# Designing a nanobody against ribosomal protein uL10

The target is large ribosomal subunit protein uL10 from Pseudomonadota.

Target sequence: MNREGKAQLVAELNSALQETSVLLVVQYRGMTVAQADKLRNAIREAGGSYRVAKNTLIRRATADTSFSDVDQFLGGPVGIAWGPEPVALAKAVSETAKGVEPLKVIGGVLDGKAIDENGVKALSSLPSREELLAKLLGTMMNPVSGFVRVLNGVPTGFVRVLNGIAEKRQEEAA

Starting nanobody, numbered sequentially rather than by an antibody scheme: DVQLQESGGGLVQAGGSLRLSCAASGSLADAGVKGWWRQAPGKEREFVARITLLGAINLADSVKGRFTISIDSAENTLALQMNRLKPEDTAVYYCFAASGGRYWGQGTQVTVSS

Predicted starting complex, target first:
Amino acid sequence: MNREGKAQLVAELNSALQETSVLLVVQYRGMTVAQADKLRNAIREAGGSYRVAKNTLIRRATADTSFSDVDQFLGGPVGIAWGPEPVALAKAVSETAKGVEPLKVIGGVLDGKAIDENGVKALSSLPSREELLAKLLGTMMNPVSGFVRVLNGVPTGFVRVLNGIAEKRQEEAA
Amino acid sequence: DVQLQESGGGLVQAGGSLRLSCAASGSLADAGVKGWWRQAPGKEREFVARITLLGAINLADSVKGRFTISIDSAENTLALQMNRLKPEDTAVYYCFAASGGRYWGQGTQVTVSS
Repeated sequence: MNREGKAQLVAELNSALQETSVLLVVQYRGMTVAQADKLRNAIREAGGSYRVAKNTLIRRATADTSFSDVDQFLGGPVGIAWGPEPVALAKAVSETAKGVEPLKVIGGVLDGKAIDENGVKALSSLPSREELLAKLLGTMMNPVSGFVRVLNGVPTGFVRVLNGIAEKRQEEAA
Repeated sequence: DVQLQESGGGLVQAGGSLRLSCAASGSLADAGVKGWWRQAPGKEREFVARITLLGAINLADSVKGRFTISIDSAENTLALQMNRLKPEDTAVYYCFAASGGRYWGQGTQVTVSS
């Protein structure tokens, strides 16, 4: 890929990230064509996009965005998946990885905060937005260890939204 | 399947204000991204402002401090308050929502005269 093609890819990815809330990083090496197509189809059904790109291009495309923390996951050849619906995308990638051994989830960025492999797995297990909020309201009645684990991998805006909704529906958050 | 309808565009003098509104047929609160893009004549569509599923707000640098984005979940509308408008803000403004797919409104013209 020449210099102009690299610049166009960087610009296209940077623009696309404005339409997305989550960026996931996967290790793709070793997949067959059929397995790669399965992954692409699962991501498309989740409303997302997928691309293999060199780490230097990913770094340039994300540098001026809320996704710049993705850099910590860019080791070796990677694929990236991104989209506006974080639970659906995480589920699509994580469930595909269960049936496709070479596919590994490395981590990602959700609303400006890095999440590791366990954070992506936790995100993939969450139900709809309303069920996520309902479960977090339920955990306020119990020790907050589960709530803290989820929040360690998510952005401050996520915490603020959940606390505001909990206060409206049930109880004071603090 | 989500239908988006913008309103509130028009002609305004530089320094003035406009409020754009976008009505949606599906839940905006449940959309992973909802926001505003704009397209000036002869230019590519560019990002203006967005709200994510978890409530994070991002604005383009060119509009920070002048524009505010908000959502009214009860009326299921997305609003863009535009203050201290400049001639370079002249564009067709598009409402965008991503909820199972990517959906765009028809656009509303904003014209800022000097």

Every structure and change in binding described here is a computational prediction, not a measurement.

## CDR2 and the neighboring framework and loops

Step 1. What happens with Thr52Ile + Ala56Tyr in the binder's CDR2?

Result: The calculation strongly disfavors the pair. In the starting design, both positions lie against target Asp111, and Thr52 hydrogen-bonds to it. The variant cannot be placed reliably on the target. Losing the threonine hydroxyl or crowding the site with tyrosine could each be responsible.

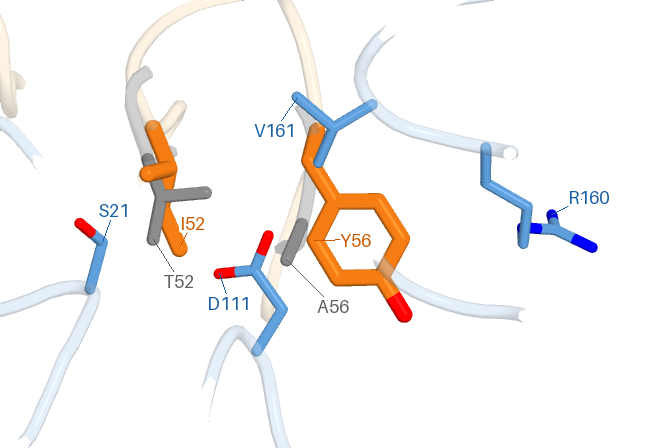
Thr52Ile + Ala56Tyr near target Ser21 and Asp111, with old side chains gray, new ones orange and target residues blue. Each close-up shows one of several predicted models, with close polar atoms joined by dashes; the text counts only contacts that most of the models share.

Step 2. How does Leu54Phe, in the same loop, fare?

Result: This is expected to be a much stronger binder, and it becomes the parent sequence for subsequent swaps. Leu54 touches target Leu110 and Asp111, whereas Phe54 keeps Leu110 and reaches Leu123 and Phe158. The larger ring probably fits this hydrophobic patch better. Elsewhere, binder Arg102 gains contacts with target Gly47 and Pro84.

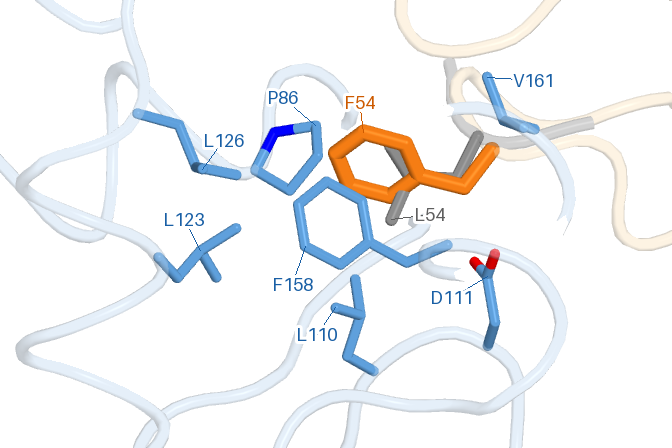
Leu54Phe with target Leu110, Asp111, Leu123 and Phe158.

Step 3. What about Phe54Leu + Phe96Trp, spanning CDR2 and CDR3?

Result: A much weaker binder is expected. The parent's Phe54 sits on the hydrophobic patch and its Phe96 against target Glu19, but the variant has no dependable bound structure. Since the starting design docks with Leu54, the bulkier Trp96 probably adds a problem of its own.

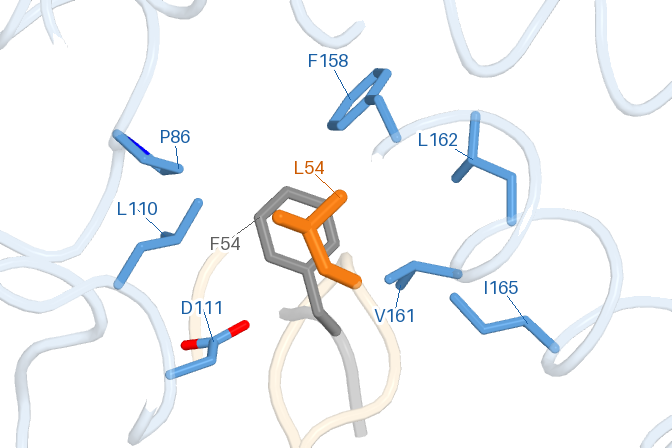
Phe54Leu with target Leu110, Asp111 and Phe158.

Step 4. What does Arg50Leu do at the base of CDR2?

Result: The swap is strongly disfavored. Binder Arg50 hydrogen-bonds to the backbone of target Gln18 and Thr20. A leucine side chain cannot donate such bonds, which may be why the model finds no convincing complex.

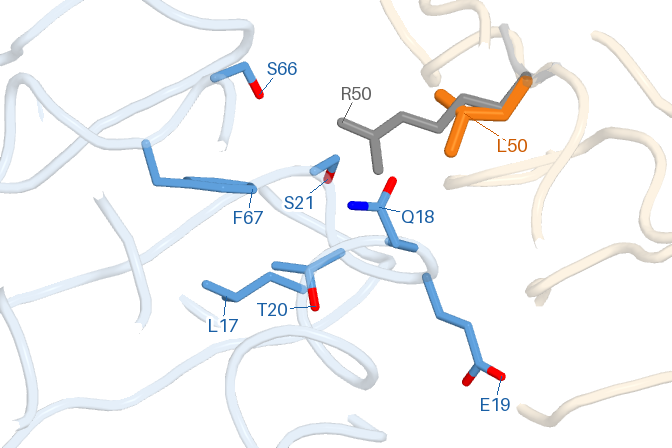
Arg50Leu, overlaid on the parent's pose, near target Gln18 and Thr20.

Step 5. How does the binder respond to Phe54Leu + Ala56Gly in CDR2?

Result: It is expected to be far weaker. Leu54 returns to target Leu110 and Asp111, giving up Leu123 and Phe158, while Gly56 only grazes Asp111, where alanine rests against it. Step 2 suggests that losing the ring is costly, but the glycine's share is unclear.

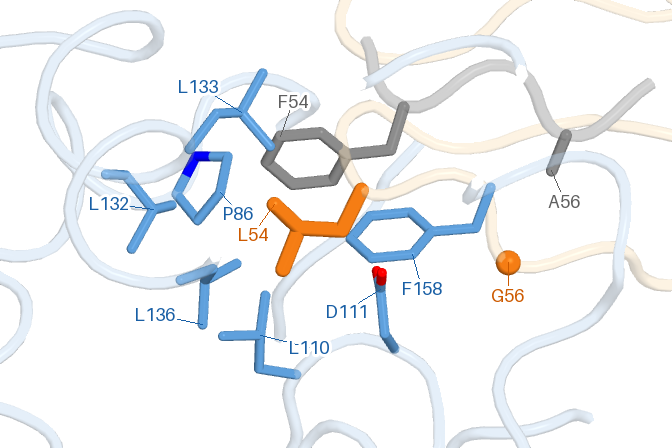
Phe54Leu + Ala56Gly with target Leu110, Asp111 and Phe158.

## Around target Gln18 to Ser21

Step 6. What follows from Val33Tyr in the binder's CDR1?

Result: The calculation disfavors it. Tyr33 retains valine's contacts with target Glu19, Thr20 and Pro84, and adds packing against Gln18 and a hydrogen bond to its backbone. However, binder Phe96 loses touch with Glu19. The large ring may disturb its neighbors, so new contacts need not mean a better fit.

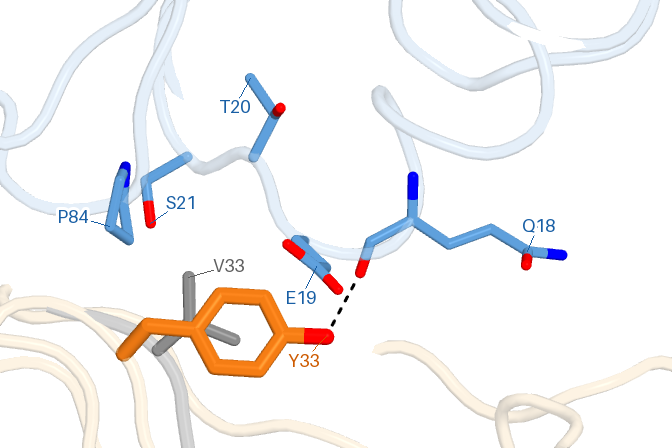
Val33Tyr with target Gln18, Glu19, Thr20 and Pro84.

Step 7. And Val33Ser + Arg50Gly, in CDR1 and CDR2?

Result: This variant is expected to be a much weaker binder, and its position on the target is uncertain. Serine offers less nonpolar surface to target Glu19, Thr20 and Pro84, and glycine has no side chain to reach the backbone of Gln18 and Thr20. Either loss could matter.

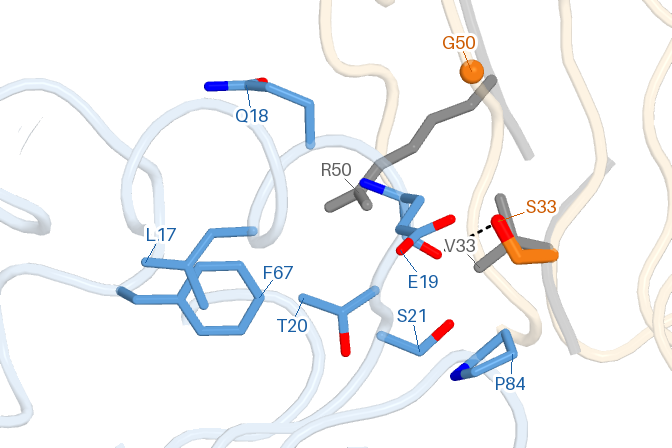
Val33Ser + Arg50Gly with target Gln18, Glu19, Thr20 and Pro84.

Step 8. What is the effect of Thr52Val + Arg102Gln, in CDR2 and CDR3?

Result: The pair is heavily disfavored, with no reliable docking. Valine resembles threonine in shape but lacks the hydroxyl that bonds to target Asp111. Glutamine lacks the charge behind binder Arg102's salt bridge to target Glu19. Both are plausible causes, and this step cannot separate them.

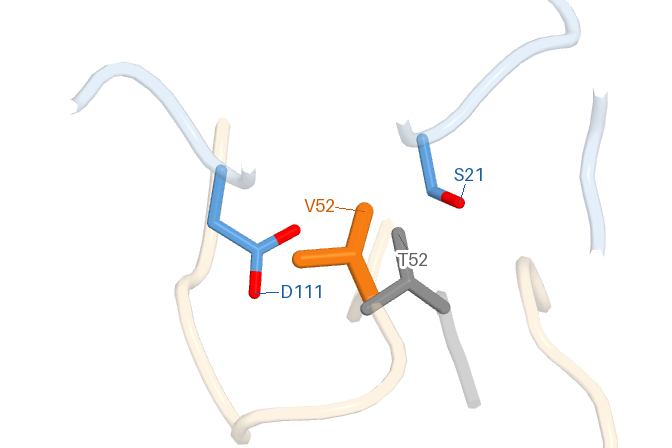
Thr52Val with target Ser21 and Asp111.

## The loops facing target Ser66, Glu85 and Arg129

Step 9. How does Ala31Asn + Asn58Phe, in CDR1 and CDR2, compare with the parent sequence?

Result: The calculation strongly favors it, and both swaps are carried forward. Binder Asn58 only brushes target Ser66, while Phe58 lies against Ser66, Asp111 and Gly112. Binder Trp37 and Arg50 also gain hydrogen bonds to target Glu19 and Gln18, respectively. The ring plausibly covers underused surface. Binder position 31 makes no lasting target contact before or after, though an indirect contribution remains possible.

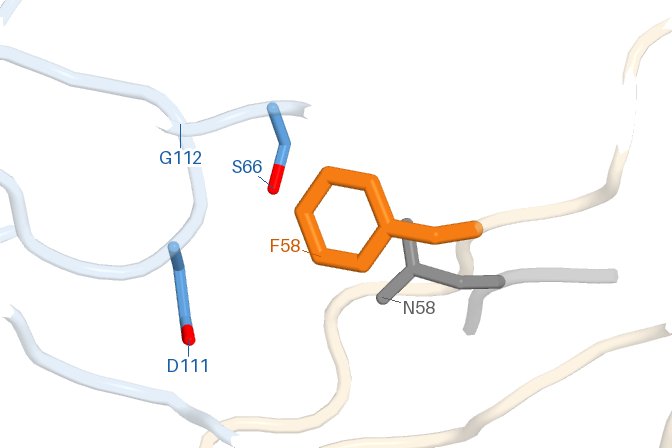
Asn58Phe with target Ser66, Asp111 and Gly112.

Step 10. What comes of Leu53Tyr + Gly100Lys, in CDR2 and CDR3?

Result: A stronger binder is expected, and this becomes the parent sequence. Both old residues make only glancing contact. Tyr53 lies against target Glu85, Pro86 and Arg129, hydrogen-bonds through its backbone to Ser21 and Arg129, and also bonds to the Arg129 backbone. Binder Lys100 meets target Gly47 and forms a salt bridge with Glu85. Together, these gains appear to outweigh the lost salt bridge from binder Asp30 to Arg129 and the lost bond from binder Arg50 to the target's Gln18 backbone.

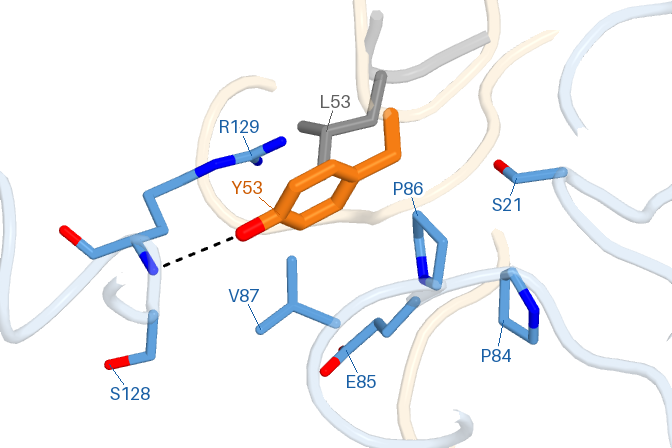
Leu53Tyr with target Ser21, Glu85, Pro86 and Arg129.

Step 11. Where does Arg50Pro + Tyr53Leu in CDR2 lead?

Result: It is strongly disfavored, and no trustworthy complex emerges. Proline cannot reproduce Arg50's hydrogen bonds, now to target Gln18, Ser66 and the Thr20 backbone, and it may distort the binder's strand. Leucine also removes the ring that lies along target Glu85, Pro86 and Arg129.

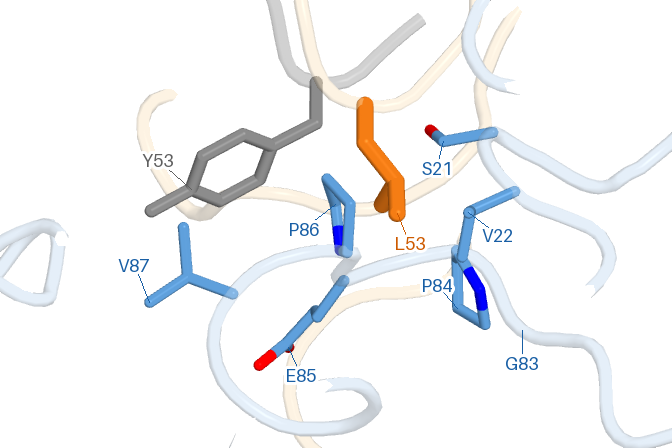
Tyr53Leu, overlaid on the parent's pose, near target Ser21, Glu85 and Pro86.

Step 12. What about Gly32Ile + Ala98Gly, in CDR1 and CDR3?

Result: The binder is expected to be much weaker. Gly32 skims target Pro84 and Glu85, but Ile32 finds no consistent partner, and Gly98 loses most of alanine's contact with Pro84. Binder Ala29 and Tyr53 also lose their hydrogen bonds to target Arg129. The loops may shift, and new polar contacts elsewhere apparently fail to compensate.

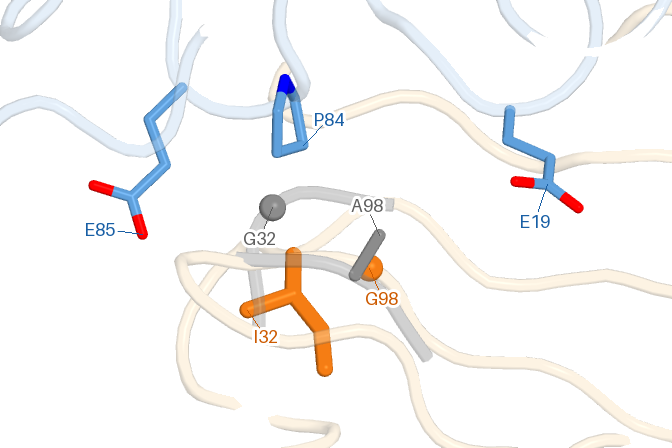
Gly32Ile + Ala98Gly with target Glu19, Pro84 and Glu85.

## The base of CDR2

Step 13. How does the polar swap Arg50Asn fare?

Result: The calculation strongly disfavors it and settles on no clear binding arrangement. Asparagine can donate hydrogen bonds, but it is neutral and probably too short to span target Gln18, Thr20 and Ser66 as arginine does.

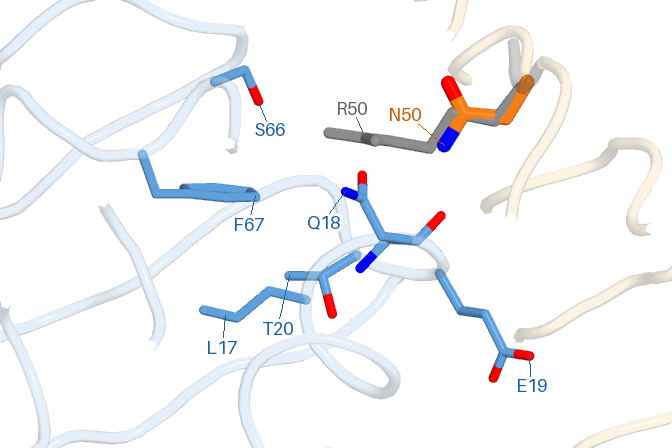
Arg50Asn, overlaid on the parent's pose, near target Gln18, Thr20 and Ser66.

Step 14. And the aromatic swap Arg50Trp?

Result: A far weaker binder is expected, again without a reliable placement. Tryptophan is large, but its rigid ring seems unable to reproduce arginine's bonds to those target residues. Size alone does not appear to be enough.

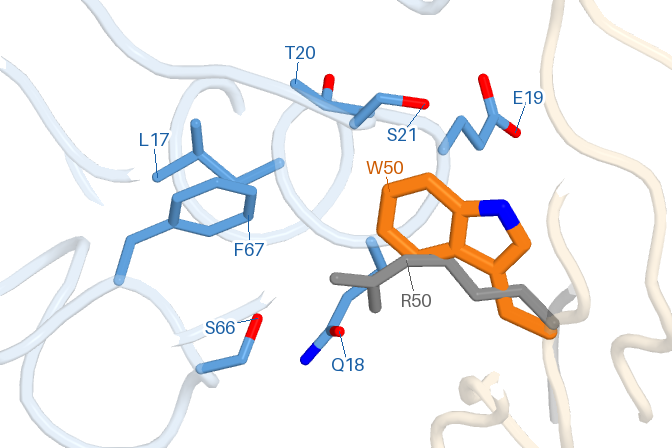
Arg50Trp, overlaid on the parent's pose, near target Gln18, Thr20 and Ser66.

Step 15. What does Arg50Ser + Ser99Tyr do, in CDR2 and CDR3?

Result: The pair is heavily disfavored. Serine probably lacks the reach for Arg50's hydrogen bonds. Binder Ser99 only lightly meets target Gly47, Pro84 and Glu85, and the variant's structure is too uncertain to show what tyrosine does there.

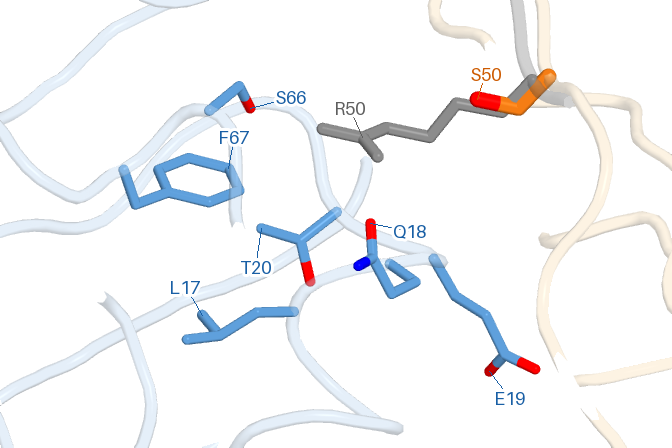
Arg50Ser, overlaid on the parent's pose, near target Gln18, Thr20 and Ser66.

## The whole interface

The best design comes from step 10 and carries Ala31Asn + Leu53Tyr + Leu54Phe + Asn58Phe + Gly100Lys. Its interface is confidently modelled, and it is expected to be a much stronger binder than the starting nanobody.

Final sequence: DVQLQESGGGLVQAGGSLRLSCAASGSLADNGVKGWWRQAPGKEREFVARITYFGAIFLADSVKGRFTISIDSAENTLALQMNRLKPEDTAVYYCFAASKGRYWGQGTQVTVSS

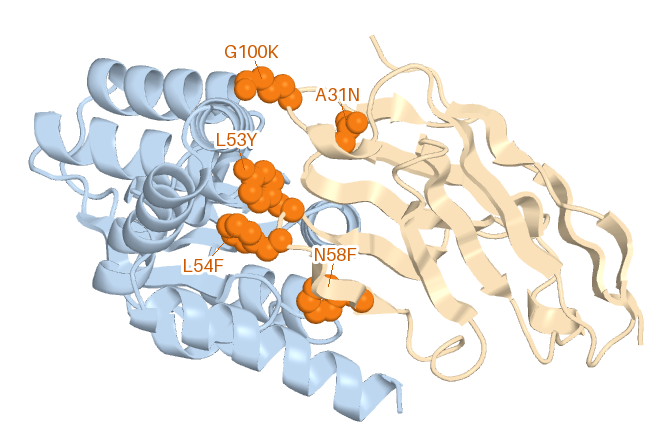
The final complex, with the target pale blue, the binder pale orange and side chains that differ from the start as orange spheres.

The predictions favor a binder whose CDR2 combines aromatic packing with well-placed hydrogen bonds. The clearest evidence supports Phe54, on the target's hydrophobic patch around Leu110, Leu123 and Phe158, and Arg50, a long, flexible donor reaching target Gln18, Thr20 and Ser66. Compact Val33 is also preferred to tyrosine.

Paired swaps give less direct support for binder Phe58 over target Ser66 and Asp111, Tyr53 beside target Arg129, and Thr52's hydroxyl at target Asp111. The same holds for positive charges in CDR3, with Lys100 facing target Glu85 and Arg102 facing target Glu19.

The predictions argue against replacing binder Arg50 or shrinking Phe54 to leucine. More tentatively, they discourage adding bulk at binder positions 32, 56 and 96, or trimming Ala56 and Ala98 to glycine.